Nanobody substitutions against a Rho-binding antiterminator

The target is a Rho-binding antiterminator from Gammaproteobacteria, or possibly one domain of it. The site is a helical face near its N-terminus, together with a loop near its C-terminus.

Target sequence: MSNILRCDLHDYLEIACLYQYQTTLVLSSGEQYSGVPKTTITKNRDGVKYEVLVVDCEGGQVKEIELLRLKSMHVETPHAKFTDVSFI

Starting nanobody (VHH): QVQLQESGGGSVQAGGSLKLSCAASGRTSGIHSMGWFRQAPGQDREFVATILRIGIDFYADSVKGRFTISRDNAKNTGYLQMNSLKPEDTAVYYCAAALRFALGTESEYAYWGQGTQVTVSS

Backbone model:
């Protein structure tokens, strides 16, 4: 089973990080996070590589969210290149 | 393994318009970003615009608002609509293709066309 987000969906995350968009992220669990995506990083867990989105959340907390757990992203920043992305 | 061919260049009066095309052939399924760069005599080649496979576009500040990049993924063809042309836009325009996410950095583009001349007279 693939642990990698589709290439074109990954582009939206790269753009959000590049332009430092203020976003609302919804996970497949239903959890929500409001914050600014900073970068993606590749991690290793028992020889299995996976990718996380590093997010500067409201309240000053930094969260690492596995890309494959993302359900949607809404961009709050005005005049952004896009506003809504579904990852599922 | 990707070949790019530009067309649509020519001469135009200042304030005029031109539309450039870039036809891709070969192993085009790997093309992610399609971009346009330009080089005026005596200058370094500079970024003009790029468009991702997902359709999101990016522009150099000098052309923003005047140029529009687009692509037809089914035809493997990119386009650059150039409006409100100025003499400063005179250059050889190059189409370029990248196999991954690429914006304005020339070295990210693996494939290049031969270039098409655009001349804008005052």
């Amino acid at each position: 089973m693939s642990n990698i987000l589709r290439c074109d969906l990954h582009d939206y995350l790269e753009i959000a990080c590049l332009y430092q968009y203020q976003t609302t992220l919804v996970l497949s669990s239903g959890e929500q996070y409001s914050g600014v995506p900073k970068t993606t990083i590749t991690k290793n867990r028992d020889g299995v590589k996976y990718e996380v989105l590093v997010v500067d959340c409201e309240g000053g907390q930094v969260k690492e969210i596995e890309l494959l757990r993302l359900k949607s992203m809404h961009v709050e920043t005005p005049h952004a290149k896009f506003t809504d992305v579904s990852f599922i | 393994q990707v070949q790019l061919q530009e067309s649509g260049g020519g001469s135009v009066q200042a304030g005029g318009s031109l539309k450039l095309s870039c036809a891709a052939s070969g192993r085009t399924s790997g093309i992610h970003s399609m971009g346009w760069f330009r080089q005026a005599p005596g200058q370094d080649r500079e970024f003009v615009a790029t468009i991702l496979r997902i359709g999101i576009d990016f522009y150099a500040d000098s052309v923003k608002g005047r140029f529009t990049i687009s692509r037809d993924n089914a035809k493997n063809t990119g386009y650059l609509q150039m409006n409100s042309l100025k003499p400063e836009d005179t250059a050889v325009y190059y189409c370029a293709a990248a196999l991954r996410f690429a914006l304005g950095t020339e070295s990210e583009y693996a494939y290049w066309g031969q270039g098409t001349q655009v001349t804008v007279s005052s």

Numbering is sequential along each chain, not by an antibody scheme. The target's helix presents C7, the acidic D11 and E14, and the largely nonpolar Y12, I15, L18 and Y19, while the loop supplies K81 and F82. All structures here are predicted, and every verdict on binding comes from scoring their interfaces rather than from measurement. Each mutant is built on and compared with the reference, the best design up to that point.

The first mutant changes I to A at binder position 54 in CDR2 and E to L at 106 in CDR3. I54 lies against the target's D8 and Y12, while E106 has no consistent partner. The result is a predicted loss, with no reliable pose. Alanine may leave too little side chain against the helix, though either substitution could be responsible.

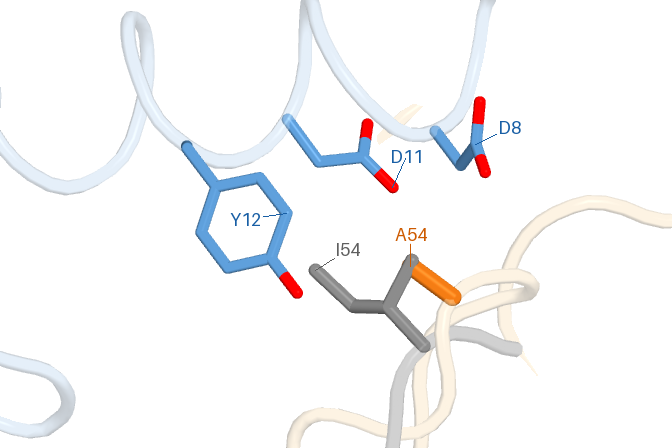
I to A at position 54 near target D8, D11 and Y12, with the old side chain gray, the new one orange and target residues blue. Each close-up shows one of several predicted models, with close polar atoms joined by dashes; the text goes by what most predictions agree on, which may be fewer bonds.

Next come L to A at position 52 in CDR2 and L to I at 103 in CDR3. L52 rests on the target's I15, and L103 grazes its L18. This mutant is inferior by the score and cannot be placed with confidence. Reduced cover over I15 is a plausible cause, inseparable here from the altered branching at 103.

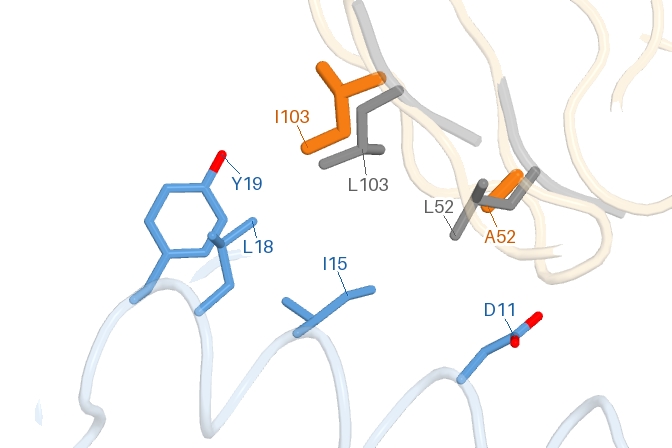
L to A at 52 and L to I at 103, with target D11, I15, L18 and Y19.

I to A at position 54 returns, now with S to P at 107 in CDR3. Of the old residues, only I54 steadily meets the target, at D8 and Y12. The pair is predicted to be harmful, and the pose is again uncertain. Suspicion falls on the alanine, which both mutants share.

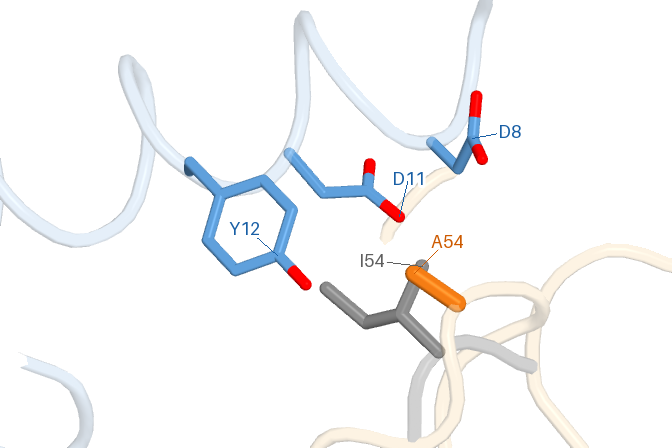
I to A at 54, beside target D8, D11 and Y12.

Two CDR2 neighbors change together, D to E at position 57 and F to I at 58. D57 makes a backbone hydrogen bond to the target's K81, and F58 touches I15, Y19 and K81. The score puts this mutant below the reference, which is still the starting design. E57 keeps the hydrogen bond, while I58 retains Y19 and K81 but misses I15. Reduced packing may contribute, although neither substitution is isolated.

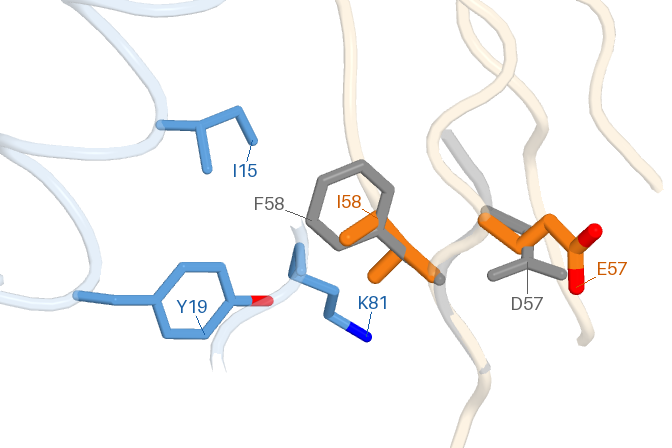
D to E at 57 and F to I at 58, with target I15, Y19 and K81.

The next mutant takes H to K at position 32 in CDR1 and L to F at 52. H32 touches the target's C7 and hydrogen-bonds to D11, while L52 sits on I15. This is a predicted gain, and the mutant becomes the reference. K32 forms a salt bridge with E14, and F52 stays on I15. Elsewhere, the binder's R53 pairs with D11 and I54 reaches I15, while I56 leaves Y12 and F58 leaves I15. Both acids now have a positive partner, which probably helps, though the larger side chain at 52 may share the credit.

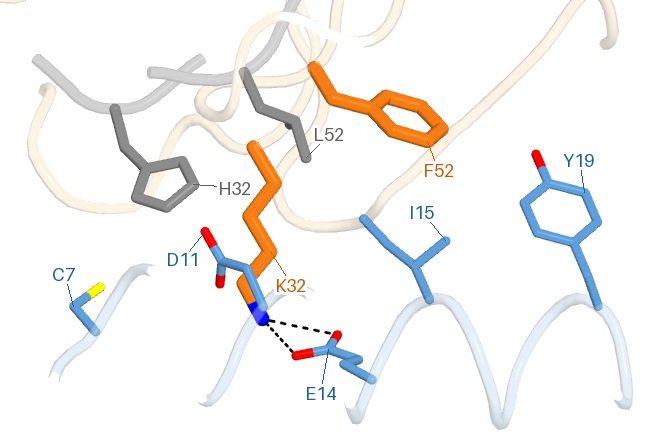
H to K at 32 and L to F at 52, with target C7, D11, E14, I15 and Y19.

Then come I to F at position 56 in CDR2 and F to R at 101 in CDR3. I56 nestles against the target's I15, K81 and F82, and F101 lies across D11, E14 and I15. The predicted loss is large, and no dependable pose emerges. Arginine might suit the acids but is a poor cover for I15, and a ring at 56 may crowd the space between helix and loop.

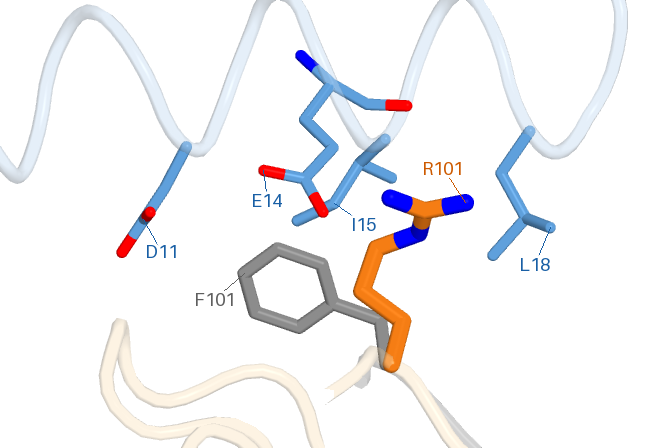
F to R at 101, with the mutant laid onto the earlier design's pose beside target D11, E14, I15 and L18.

Another mutant combines F to Y at position 52 with D to V at 57. F52 covers the target's I15, and D57 holds K81 through a backbone hydrogen bond. It is far inferior by the score, and its placement is unresolved. The added hydroxyl may be unwelcome on a nonpolar patch, or the branched valine may distort CDR2.

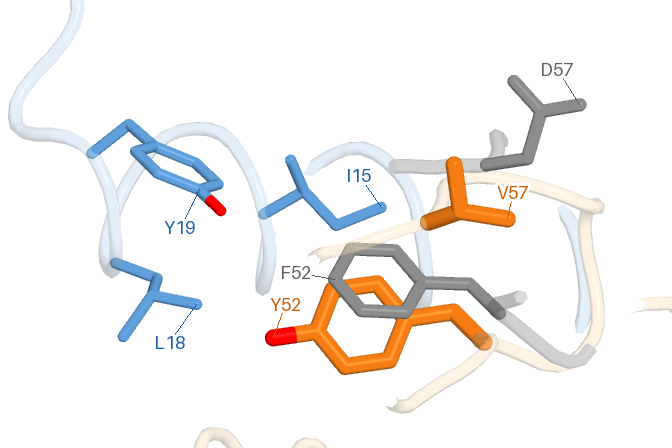
F to Y at 52 and D to V at 57, with target I15, L18 and Y19.

S to P at position 107 now comes alone, replacing a serine with no lasting target contact. It is predicted to be helpful and is carried into the reference. Proline makes no steady contact either, but the binder's L103 settles onto L18, while F58 slips off K81. The effect is presumably indirect, with proline restricting CDR3 to a useful shape. It also adds to the suspicion that alanine at 54 caused the earlier paired loss.

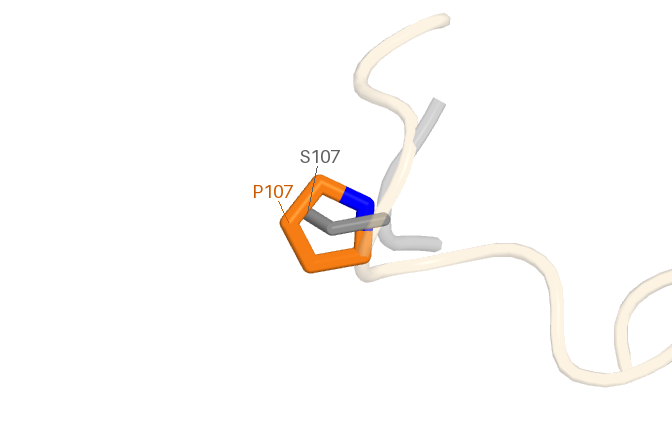
S to P at 107, with no target residue close enough to be drawn.

F to S at position 101 replaces the ring that spans the target's D11, E14 and I15. The mutant is inferior by the score. Serine touches and hydrogen-bonds to E14 alone, while the binder's K32 gains a salt bridge with D11 and F58 meets Y19. These additions apparently cannot replace the ring's broad surface.

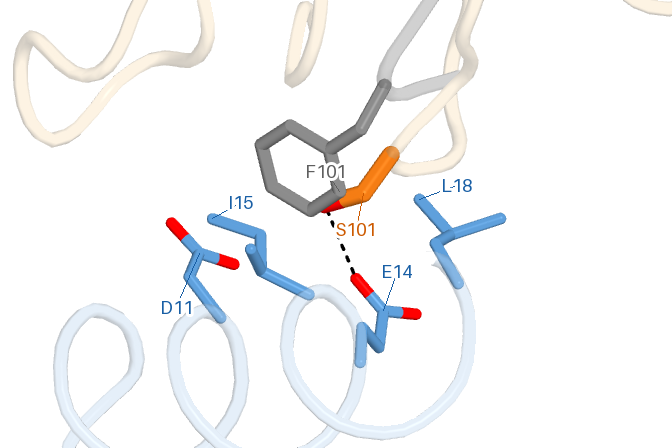
F to S at 101, with target D11, E14, I15 and L18.

F to L at position 101 replaces the same ring, again over D11, E14 and I15. A large predicted loss follows. Leucine keeps the two acids but misses I15, even as the binder's F58 gains Y19 and K81. Being nonpolar seems insufficient here, though the contacts do not explain why the drop exceeds that for serine.

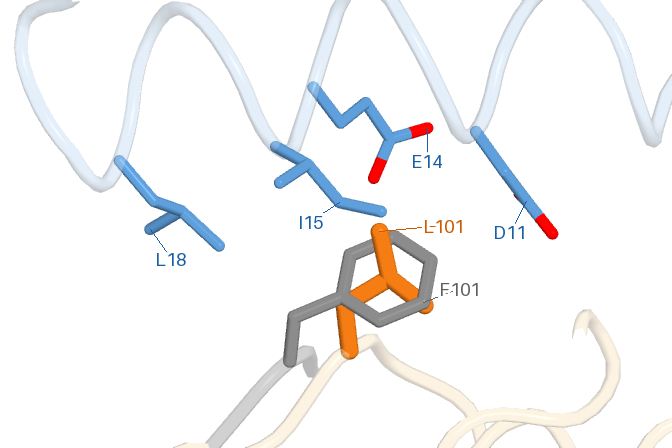
F to L at 101, with target D11, E14, I15 and L18.

Back in CDR2, the substitutions are I to T at position 54 and F to E at 58. I54 contacts the target's D8, D11, Y12 and I15, whereas F58 only brushes Y19 and K81. The mutant is far superior by the score, and both substitutions enter the reference. T54 gives up D8 but keeps the other contacts. E58 lies against Y19 and K81, hydrogen-bonding to the tyrosine and forming a salt bridge with the lysine. A carboxylate suits that pair, and threonine keeps a branched shape while being more polar beside D11, so both may contribute.

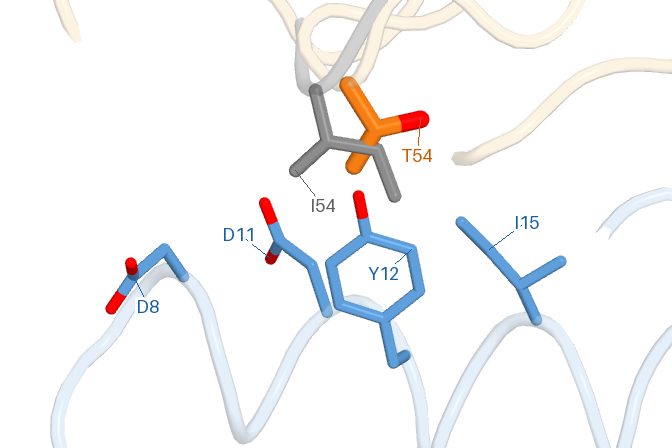
I to T at 54, with target D8, D11, Y12 and I15.

K to H at position 32 restores the starting residue in place of the lysine paired with the target's E14. This is predicted to be very harmful. H32 hydrogen-bonds to D11 instead, and the binder's E58 loses its packing against Y19 and K81, although R53 adds packing on D11 and I56 on Y12. Histidine is shorter and mostly neutral, so this single substitution argues that lysine's reach and charge matter.

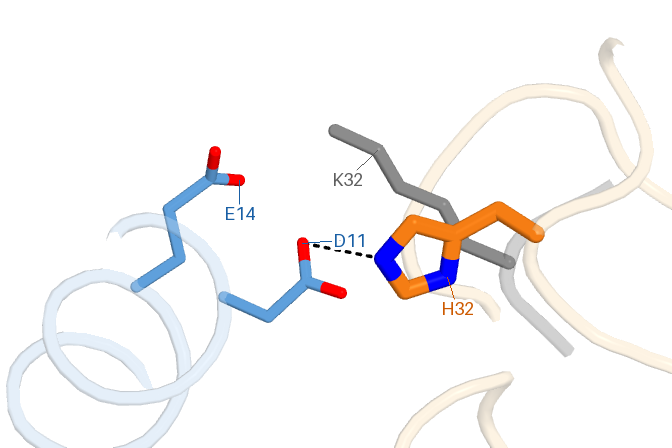
K to H at 32, with target D11 and E14.

E to Y at position 58 exchanges the carboxylate that engages the target's Y19 and K81. The score places the mutant far below the reference. Tyrosine only skims those residues, much as phenylalanine did, while the binder's I56 picks up Y12. Losing the salt bridge and hydrogen bond is the likely cause, which supports a real role for E58 in the earlier gain.

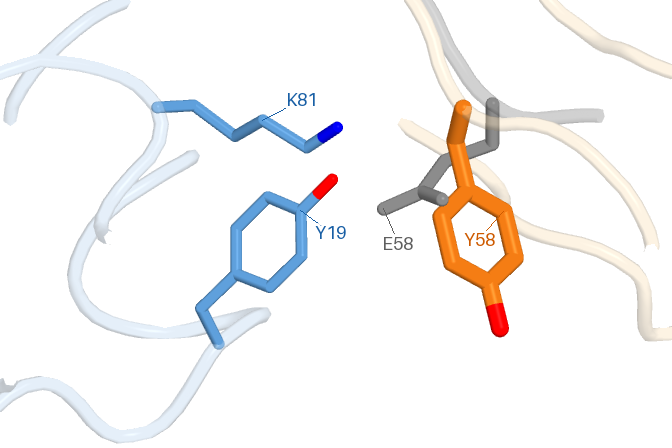
E to Y at 58, with target Y19 and K81.

The following mutant pairs K to L at position 32 with F to Y at 101. K32 bridges to the target's E14, and F101 covers D11, E14 and I15. Together they give a large predicted loss. L32 finds no steady partner, whereas Y101 preserves the ring's contacts and adds a hydrogen bond to D11. The missing charge is the likelier culprit, and tyrosine's own effect remains unknown.

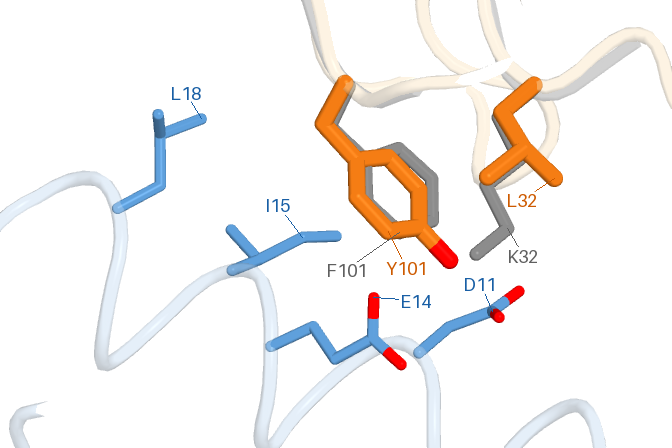
K to L at 32 and F to Y at 101, with target D11, E14, I15 and L18.

R to T at position 53 in CDR2 arrives with F to L at 101. R53 forms a salt bridge with the target's D11, and F101 spans D11, E14 and I15. This mutant is far inferior by the score. T53 hardly reaches D11, which the binder's K32 now bridges, and L101 touches the ring's former partners plus L18. I56 gains Y12, but T54 loses D11 and E58 loses its packing on Y19 and K81. Both the lost arginine and the lost ring may count.

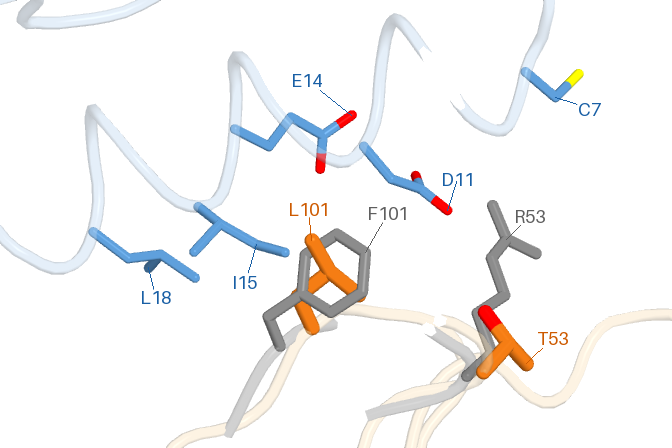
R to T at 53 and F to L at 101, with target C7, D11, E14, I15 and L18.

T to P at position 54 replaces the residue lying against the target's D11, Y12 and I15. It is predicted to be strongly harmful. Proline makes no consistent contact, and the binder's E58 loses its packing on K81, while K32 gains D11 and F52 gains Y19. Proline lacks a backbone NH and restricts the chain, so it probably reshapes this part of CDR2.

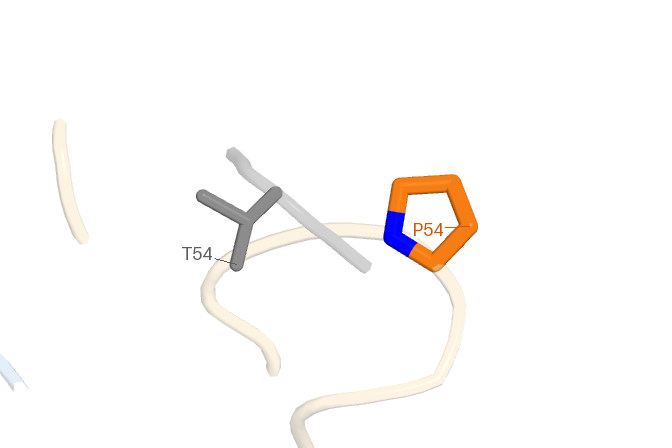
T to P at 54, with the old binder laid onto the new pose and no target residue close enough to be drawn.

F to L at position 101 is now made alone on the reference carrying T54 and E58, where the ring still covers D11, E14 and I15. The outcome is a predicted loss. Leucine holds E14 and I15 but misses D11, while the binder's R53 adds packing on D11 and E58 loses it on K81. Leucine's contacts vary between mutants, yet each fares worse, suggesting that the flat aromatic shape matters more than any one contact.

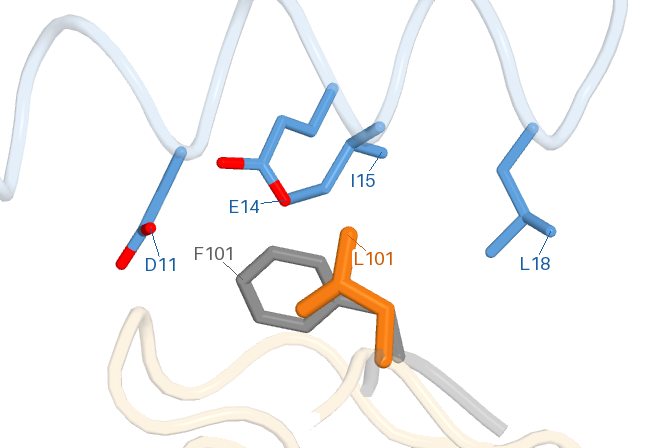
F to L at 101, with target D11, E14, I15 and L18.

R to W at position 53 is combined with D to S at 57. R53 pairs with the target's D11, and D57 makes the backbone hydrogen bond to K81. By the score, the mutant is far inferior. W53 touches D8 and D11 and hydrogen-bonds to the latter, S57 keeps the backbone bond, and K32 gains a bridge to D11. However, the binder's T54 loses D11 and I15, and E58 loses its packing on K81. The bulky, neutral indole may displace CDR2, though serine's share is unknown.

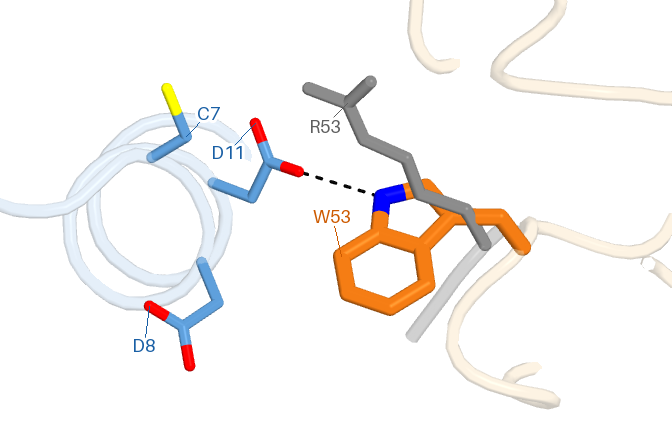
R to W at 53, with target C7, D8 and D11.

The best design overall is the reference carrying K32, F52, T54, E58 and P107. It is far superior to the start by the score, and its interface is predicted with confidence.

Final nanobody: QVQLQESGGGSVQAGGSLKLSCAASGRTSGIKSMGWFRQAPGQDREFVATIFRTGIDEYADSVKGRFTISRDNAKNTGYLQMNSLKPEDTAVYYCAAALRFALGTEPEYAYWGQGTQVTVSS

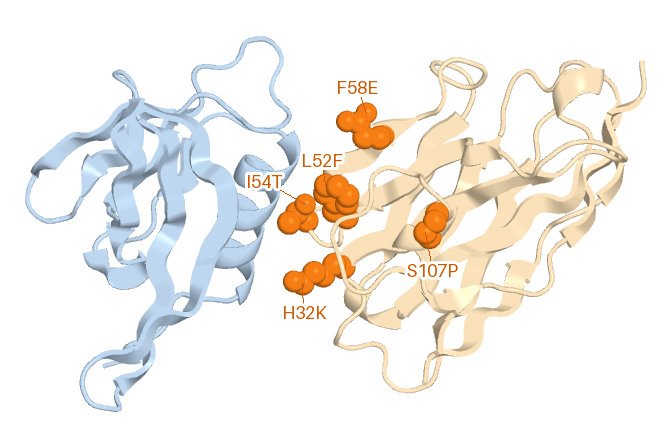
The final complex, with the target pale blue, the binder pale orange and side chains that differ from the start as orange spheres.

The predictions favor a binder that covers the nonpolar patch around the target's I15 and matches the charges on either side. Long, positive side chains suit the acids, with the binder's K32 facing E14 and R53 facing D11, although arginine was only replaced in double mutants. On the other side, glutamate at 58 serves both Y19 and K81, and position 57 adds a backbone hydrogen bond to K81.

Between these charges, the models favor an aromatic ring at binder position 101 across D11, E14 and I15, and a compact, branched threonine at 54 against D11, Y12 and I15. Nonpolar side chains complete the surface, with F52 on I15 and L18, I56 on I15, K81 and F82, and L103 on L18 and Y19. Proline at 107 appears to support CDR3 from outside the interface.

The predictions disfavor histidine at 32, tyrosine at 58, serine or leucine at 101, and proline at 54. Paired substitutions also caution, less firmly, against alanine at 52 or 54 and uncharged residues at 53. An extra hydrogen bond or salt bridge is not enough in these models when it comes at the cost of the central packing or an existing charge pair.